Designing an antibody Fv against a bacterial multi-ubiquitin domain-containing protein

A proline, in a loop between a lysine and a threonine, marks the site this antibody Fv faces on a bacterial multi-ubiquitin domain-containing protein. Every structure and binding effect here is computed, not measured.

Target sequence: MNVEAKQSDHGAAVAELAGQKFFINIEGQEYLWNKPTITVQEIRQLGNLPTDMPVVCEDVEGRERTLAEDEIVTIKPGHRHGRAPKYKRG

Starting design: VH: QVQLVQSGAEVKKPGSSVKVSCKASGGSFSDFAIGWVRQAPGQGLEWMGVILPLDGETDYPQRFQGRVTITADESTATAYMELRSLRSDDTAVYYCARGNNPDVESVIYLYWGQGTLVTVSS VL: DIQMTQSPSSLSASVGDRVTITCRASDMIGMYLNWYQHKPGEAPKLLIYSADNLHTGVPSRFSGSGSGTDFTLTINNLQPEDFATYYCQQSYSSPTSFGGGTKVEIK

The predicted pose of the binder on its target:
């Protein structure tokens, strides 16, 4: 089901979202993106993340994983991204 | 480096089953969808289904529903595709492929196994 | 289910040519369109993802364009290693689907 198409009945803002707008959460901030995919390097550039720290993703159930450096991420609602802080879990 | 190594070629009779294996190495196994795609002689690529090893979620095209079963064994990092009730038109090269997604939706297939020829003949 | 229609089904070309392959989706798929190269005896290889992104290691003579329902793969300065069959794939909704392929043959 294309959610953007259902919302097109409500105005220009909905039509713009149906025009391939995506949102990605990086360290609590929402960023606009114009493609369904984003690379780890692009996440770093967009969120101004350090190049020497891994990037992690948290899904809607709170499960965390470290993204592979060559990973192509399909943007999913509710997923969050950020740097893997040294000793944060401890 | 991600690598997918498939089991060897098989010759099967009509009515039997085949189970092709796909061993992954060089990355996380459980977090990425594994799909199966075949190509019969003179034909295009045909998607057969997909599994996410982490939770065992699968999806299959209706044409293969009931004939194909895709499974994964996290302890050996190996996915399997079993095709039952084989017919001569199931003769094809079968590929496994590892996706980019931590679920079975919207999968882009980045890494591919070498292919397994399955020949079905009387 | 979303059908993908590729054209042409085959074409003949010479080294150095510019070739264009099209792919049409039966429904809106945004930019969830990927291109693969397949040579006999080899596994398929991802070329382009998300309509226009070159996958790592793919020569820049390959490019993709389009969104919505109409997509194009372009190969500039065709090389001997580019003679292959090319497939589009929609990754918008399950079941995923491939186009019928475009065979690029030496003239």
């Amino acid at each position: 089901m294309n959610v953007e198409a259902k919302q097109s009945d409500h105005g220009a803002a909905v039509a713009e979202l149906a025009g391939q707008k995506f949102f990605i959460n990086i360290e609590g901030q929402e960023y606009l993106w114009n493609k369904p995919t984003i690379t780890v390097q692009e996440i770093r550039q967009l969120g101004n993340l350090p190049t020497d720290m891994p990037v992690v993703c948290e899904d809607v159930e709170g499960r965390e994983r470290t993204l592979a450096e060559d990973e192509i991420v399909t943007i999913k609602p509710g997923h969050r991204h950020g740097r893997a802080p040294k000793y944060k879990r401890g | 480096q991600v690598q997918l190594v498939q089991s060897g070629a098989e010759v099967k009779k009509p009515g039997s089953s085949v189970k092709v294996s796909c061993k992954a190495s060089g990355g996380s196994f459980s977090d990425f969808a594994i799909g199966w795609v075949r190509q019969a002689p003179g034909q295009g690529l045909e998607w057969m289904g997909v599994i996410l090893p982490l939770d065992g979620e699968t999806d299959y095209p209706q044409r293969f529903q009931g004939r194909v079963t895709i499974t994964a064994d996290e302890s050996t990092a190996t996915a399997y595709m079993e095709l039952r009730s084989l017919r001569s038109d199931d003769t094809a090269v079968y590929y496994c492929a590892r996706g980019n997604n931590p679920d079975v939706e919207s999968v882009i297939y980045l890494y591919w196994g070498q292919g397994t020829l399955v020949t079905v003949s009387s | 289910d979303i059908q993908m229609t590729q054209s042409p089904s085959s074409l003949s070309a010479s080294v150095g040519d510019r070739v264009t392959i099209t792919c049409r989706a039966s429904d809106m798929i945004g930019m969830y369109l990927n291109w693969y190269q397949h040579k006999p005896g080899e596994a398929p290889k991802l070329l382009i993802y998300s309509a226009d992104n070159l996958h790592t290691g793919v020569p820049s003579r390959f490019s993709g364009s389009g969104s919505g329902t109409d997509f194009t793969l372009t190969i500039n300065n065709l090389q001997p290693e580019d003679f292959a069959t090319y497939y589009c794939q929609q990754s918008y909704s399950s079941p995923t689907s491939f186009g019928g392929g475009t065979k690029v043959e030496i003239k």

Binder residues are labelled VH or VL and numbered sequentially along each chain; all others belong to the target. Each mutant is compared with the parent, the best design so far.

At the start, VL Met31, Tyr32 and Ser50 surround the target's Pro36, while VL Asp52 and Asn53 engage Lys35. VH Asn100, VH Leu110 and VL Tyr49 rest against Ile72. Other VH residues reach Arg65, Asp70, Glu71, Thr74 and Lys76.

1. Does VH Ile108 to Tyr, with VL Asn53 to Asp, weaken or strengthen binding? Prediction: it weakens it greatly. In the parent, VH Ile108 in CDR-H3 grazes Thr37 and Ile72, and VL Asn53 in CDR-L2 packs against Lys35 and hydrogen-bonds to it. Aspartate might seem a natural partner for lysine, but the mutant cannot be placed reliably on the target, and neither substitution can be singled out.

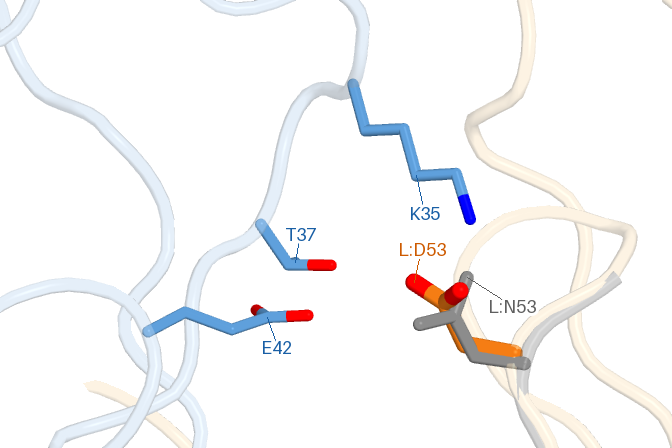
VL Asn53 to Asp, overlaid on the parent's pose near Lys35, Thr37 and Glu42, with the old side chain gray, the new one orange and target residues blue. In every panel, a dashed line is a polar contact in that particular model; some don't hold up in repeat predictions, and the text doesn't count them.

2. With VL Asn53 to Ser, is binding tightened or loosened? Prediction: tightened, by the look of it. Serine gives up the packing against Lys35 but keeps the hydrogen bond, and VH Asp103 now also packs against Lys76. A small hydroxyl side chain may supply that bond with less crowding. This mutant becomes the parent.

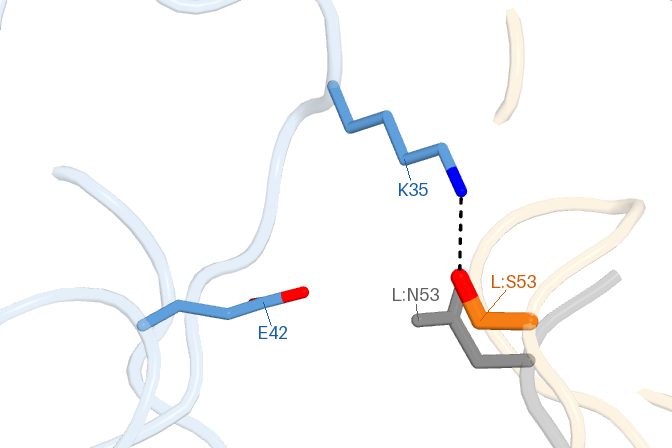
VL Asn53 to Ser, with the target's Lys35 and Glu42.

3. Would you keep or drop the mutant with VL Tyr32 to Arg and VL Ser50 to Met? Prediction: drop it; binding suffers badly. VL Tyr32 in CDR-L1 lies against Phe22 and Pro36, while VL Ser50 in CDR-L2 touches Pro36 and hydrogen-bonds to Thr37. No dependable pose emerges for the mutant. Two long, flexible side chains probably fit poorly where a ring and a small hydroxyl sat.

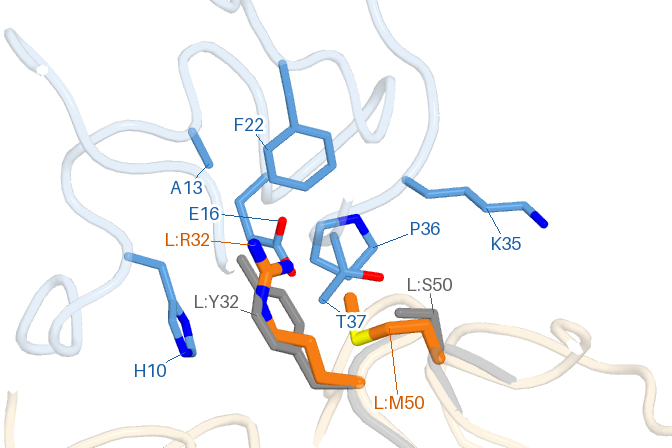
VL Tyr32 to Arg and Ser50 to Met, overlaid on the parent's pose near Phe22, Pro36 and Thr37.

4. Would VH Val104 to Leu, with VH Ser106 to Gly, compromise the binder's hold? Prediction: yes, severely. Both sit in CDR-H3, where Val104 has no lasting target contact and Ser106 only brushes Thr74. The mutant's pose is uncertain, and such sparse contacts do not explain the loss.

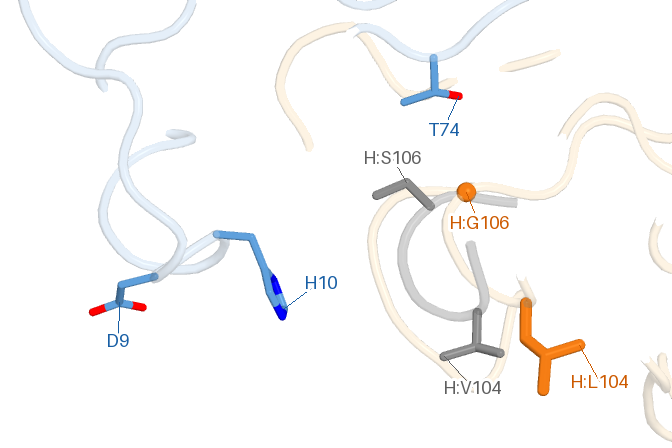
VH Val104 to Leu and Ser106 to Gly, with the target's Asp9, His10 and Thr74.

5. Is VH Ser106 to Gly, on its own, bad news for binding? Prediction: yes, very bad news. Again no reliable pose is found, so this substitution could account for the previous result. Since serine scarcely reaches Thr74, its role may be to hold CDR-H3 in shape, which flexible glycine would do less well.

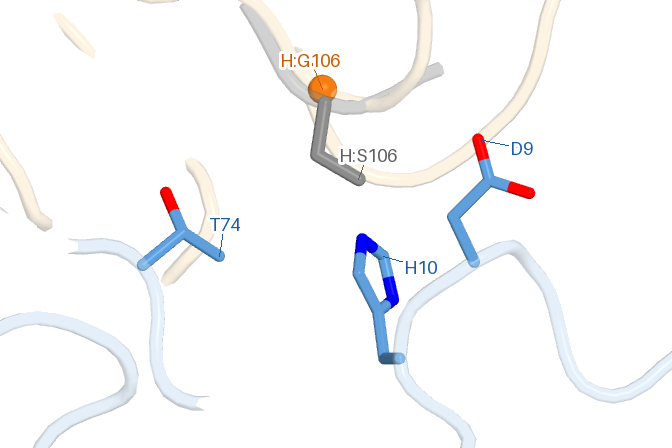
VH Ser106 to Gly, overlaid on the parent's pose near Asp9, His10 and Thr74.

6. Does VH Asn101 to Gly, with VL Ser91 to Asp, make this a weaker binder? Prediction: not weaker; stronger, in fact. VH position 101 in CDR-H3 loses its hydrogen bond to Thr74 and now just skims Arg65 and Glu71. VL position 91 in CDR-L3 makes no steady target contact before or after. Glycine may let the loop settle differently, but the contacts do not explain the gain or assign the credit. Both substitutions pass into the new parent.

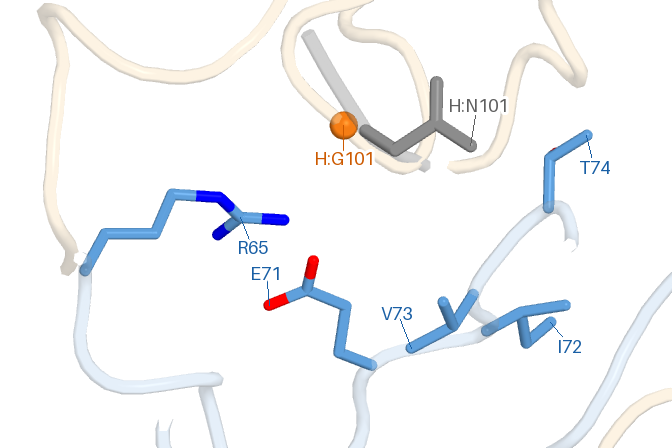
VH Asn101 to Gly, with the target's Arg65, Glu71 and Thr74.

7. Does VL Gly30 to Ile weaken or strengthen binding? Prediction: neither; it is about steady. This CDR-L1 glycine barely reaches Ala18, whereas isoleucine packs against Glu16 in a shifted pose. The added contact brings no clear benefit, and the parent stays.

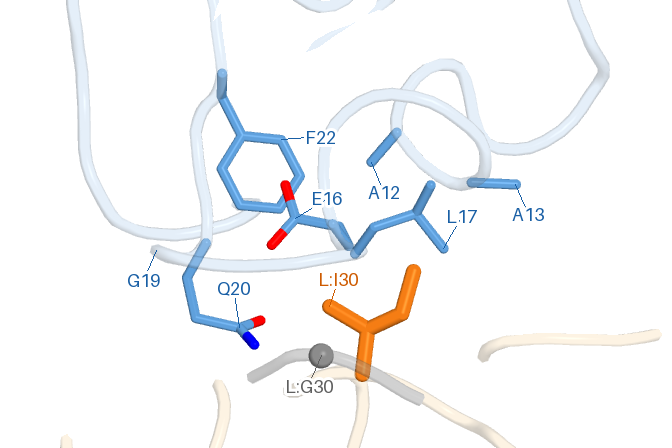
VL Gly30 to Ile, with the target's Glu16, Leu17 and Gln20.

8. With VL Tyr32 to Phe and VL Asp91 to Leu, is binding tightened or loosened? Prediction: loosened, it seems. Phenylalanine keeps the ring against Phe22 and Pro36, and leucine, like aspartate, finds no steady partner, yet the pose moves. The cost could lie in the missing hydroxyl, the lost charge or both.

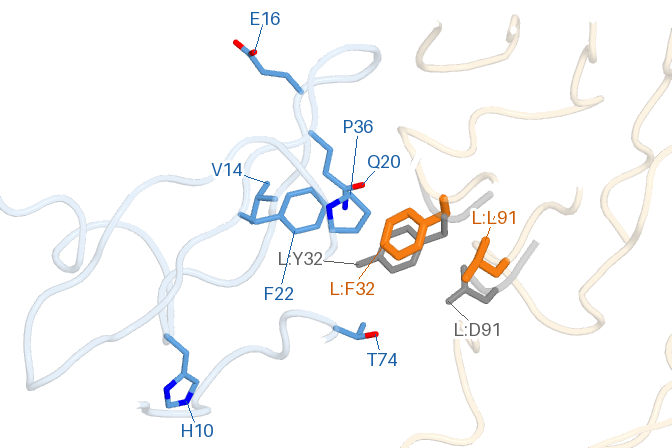
VL Tyr32 to Phe and Asp91 to Leu, with the target's Phe22, Pro36 and Thr74.

9. Would you keep or drop the mutant with VL Tyr32 to Gly and VL Ser50 to Asn? Prediction: drop it; binding falls sharply. Asparagine preserves the Pro36 contact and the Thr37 hydrogen bond, and adds packing on Thr37. Glycine, however, abandons Phe22 and Pro36. As the pose shifts, VL Met31 leaves Pro36 and VL Tyr49 leaves Thr37. The missing ring is the likelier cause, though it is not tested alone.

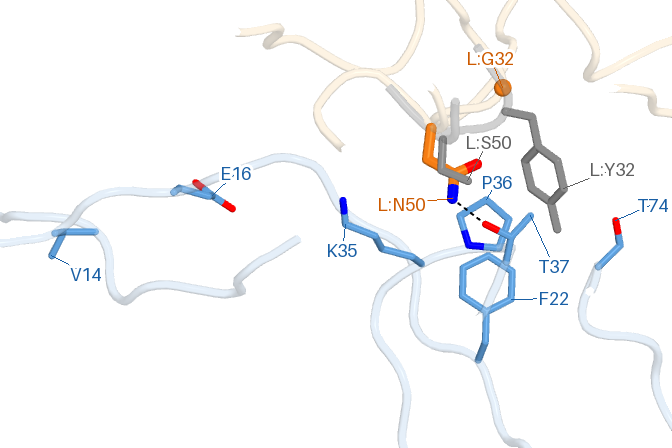
VL Tyr32 to Gly and Ser50 to Asn, with the target's Phe22, Pro36 and Thr37.

10. Would VH Asp103 to Ser, with VL Asp91 to Tyr, compromise the binder's hold? Prediction: yes, considerably. VH Asp103 in CDR-H3 packs against Lys76 and forms a salt bridge with it, while short, neutral serine hardly touches it. The new VL tyrosine only grazes Pro36 and Thr37. Losing the charge pair is a plausible cause, but the tyrosine may contribute.

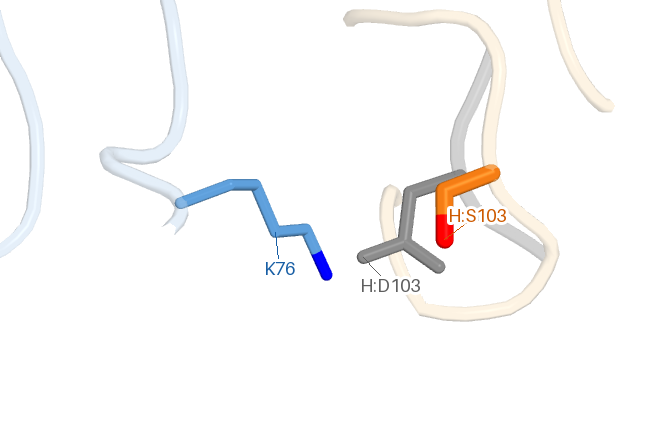
VH Asp103 to Ser, with the target's Lys76.

11. Is VH Asn100 to Ser, with VL Met31 to Tyr, bad news for binding? Prediction: yes, the loss is large. In CDR-H3, serine still packs against Ile72 and hydrogen-bonds to its backbone, but drops asparagine's bond to Thr74. In CDR-L1, tyrosine keeps Pro36 but trades Lys35 for Gln20, and the pose shifts. Either the shorter polar reach or the bulkier ring could be responsible.

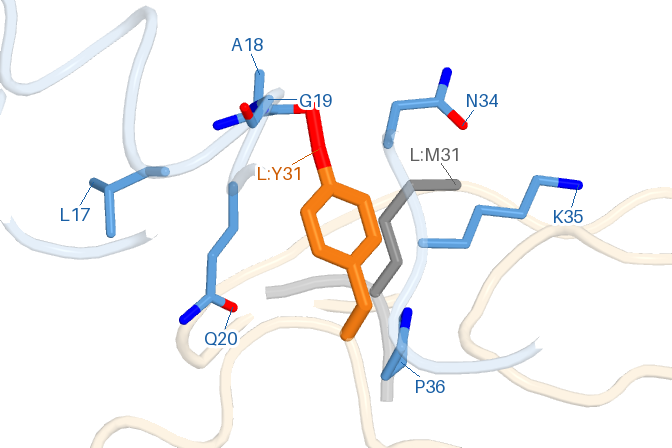
VL Met31 to Tyr, with the target's Gln20, Lys35 and Pro36.

12. Does VL Tyr49 to Gly make this a weaker binder? Prediction: yes, a weaker one. This framework tyrosine lies across the strand residues Thr37 and Ile72, and glycine holds neither. The pose shifts, giving VH Phe32 contact with Ala68, VH Arg98 a salt bridge to Asp70, and VH Asn100 a backbone-to-backbone hydrogen bond with Ile72. These gains apparently cannot replace the ring.

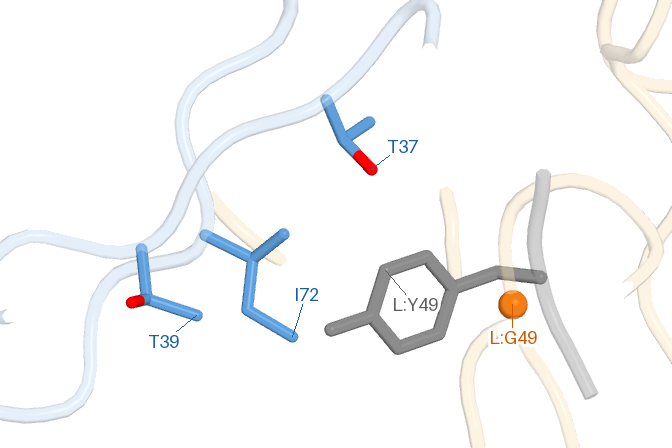
VL Tyr49 to Gly, with the target's Thr37, Thr39 and Ile72.

13. Does VL Tyr49 to Ser weaken or strengthen binding? Prediction: it weakens it. Serine only brushes Thr37 and Ile72, although neighboring VL Ser50 gains packing on Lys35 and a hydrogen bond to the Thr37 backbone. Together with the glycine mutant, this suggests that the position needs a broad side chain, and that a hydroxyl is not enough.

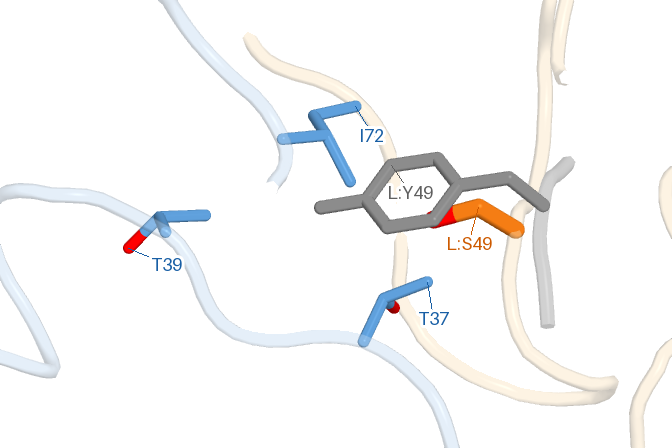
VL Tyr49 to Ser, with the target's Thr37, Thr39 and Ile72.

14. With VH Asn100 to Leu and VL His55 to Tyr, is binding tightened or loosened? Prediction: much loosened, by the look of it. The mutant has no trustworthy pose. Leucine resembles asparagine in size, but its side chain cannot hydrogen-bond to Thr74 or the Ile72 backbone. VL His55 in CDR-L2 only skims Ile72, though a larger ring there may share the blame.

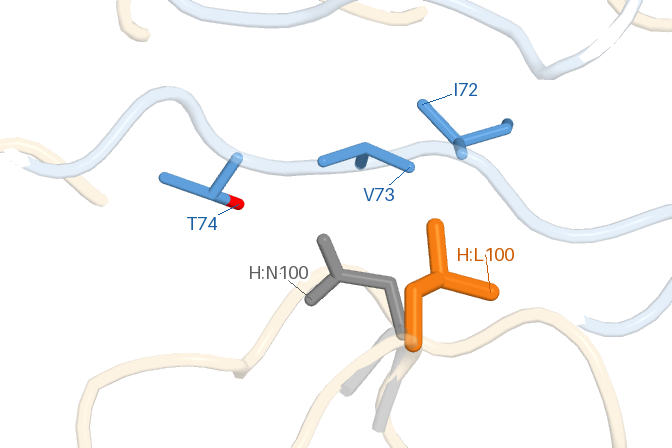
VH Asn100 to Leu, with the target's Ile72, Val73 and Thr74.

15. Would you keep or drop the mutant with VL Ser50 to Gly and VL Ser53 to Arg? Prediction: drop it; binding suffers heavily. Glycine loses Pro36 and Thr37. Arginine exchanges the Lys35 hydrogen bond for packing, bonds to the Thr37 backbone and forms a salt bridge with Glu42. The pose shifts, and the three VH contacts gained in mutant 12 reappear, but VH Asp31 leaves Arg65 and VL Tyr49 leaves Thr37. The new bonds seem not to repay the disturbed fit.

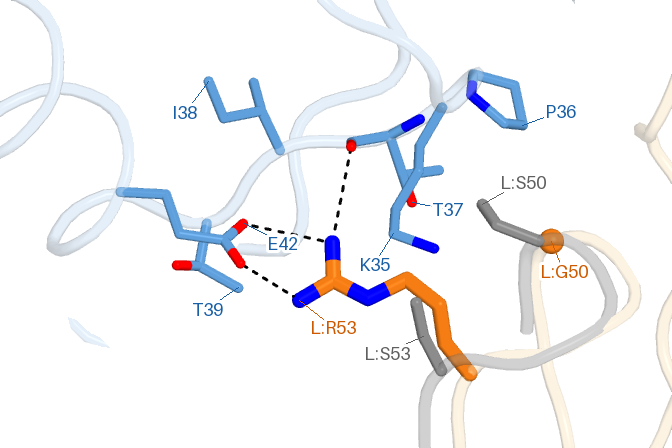
VL Ser50 to Gly and Ser53 to Arg, with the target's Lys35, Pro36, Thr37 and Glu42.

16. Would VH Phe32 to Leu, with VL Tyr92 to Ala, compromise the binder's hold? Prediction: unlikely; it stays about the same. In CDR-H1, phenylalanine's packing on Glu71 dwindles to a light touch on Arg65 and Glu71. In CDR-L3, a faint Leu17 contact gives way to a backbone hydrogen bond with Asp9. Elsewhere, VH Glu105 packs against Asp9, VH Tyr111 against Asp70, and VL Asp27 forms a salt bridge with Lys6. Gains and losses may cancel, and the parent stays.

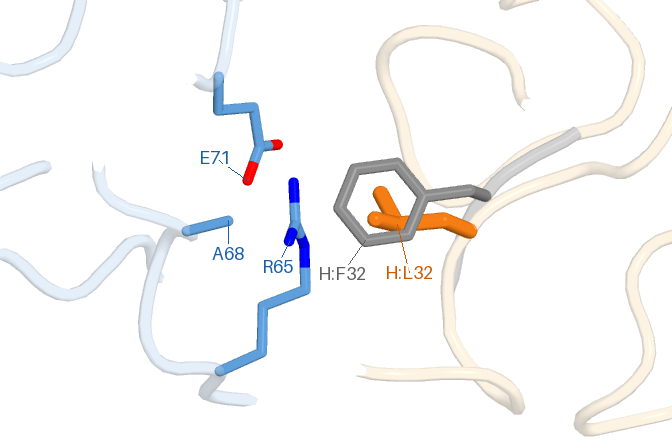
VH Phe32 to Leu, with the target's Arg65, Ala68 and Glu71.

The best design overall is mutant 6, carrying VL Asn53 to Ser, VH Asn101 to Gly and VL Ser91 to Asp. It is predicted to bind far better than the starting design, with a confidently modelled interface.

Final design: VH: QVQLVQSGAEVKKPGSSVKVSCKASGGSFSDFAIGWVRQAPGQGLEWMGVILPLDGETDYPQRFQGRVTITADESTATAYMELRSLRSDDTAVYYCARGNGPDVESVIYLYWGQGTLVTVSS VL: DIQMTQSPSSLSASVGDRVTITCRASDMIGMYLNWYQHKPGEAPKLLIYSADSLHTGVPSRFSGSGSGTDFTLTINNLQPEDFATYYCQQDYSSPTSFGGGTKVEIK

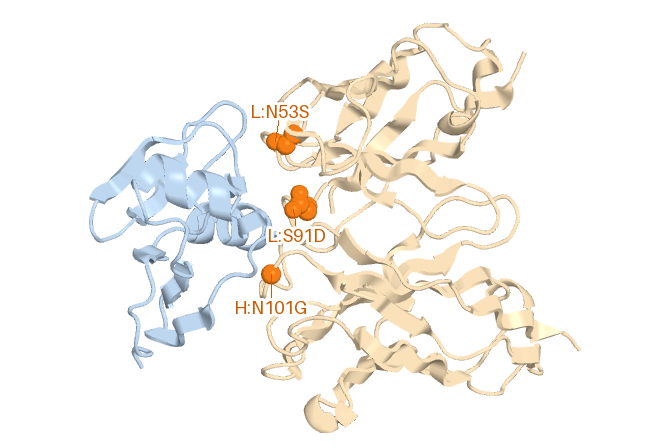
The final complex, with the target pale blue, the binder pale orange and the side chains that differ from the start as orange spheres.

What does this target want? The predictions favor covering two patches with rings and well-placed polar groups. Around Phe22, Pro36 and Thr37, they favor VL Tyr32, flexible VL Met31 and a small hydroxyl at VL Ser50. Around Ile72, they favor the broad ring of VL Tyr49, nonpolar VH Leu110, and VH Asn100, whose amide can bridge the Ile72 backbone and Thr74. Acidic side chains at VL Asp52 and VH Asp103 meet the two lysines, with VL Ser53 adding a hydrogen bond to Lys35. VH Gly101 and VL Asp91 are favored as a pair.

The predictions argue most directly against a small side chain at VL 49 and glycine at VH 106, each tested alone. The cautions against changing VL Tyr32, VL Ser50, VH Asn100 or VH Asp103 rest on paired substitutions and are less certain. Extra contacts are not enough to raise predicted binding, especially when they come at the expense of the packing on Pro36, Thr37 and Ile72.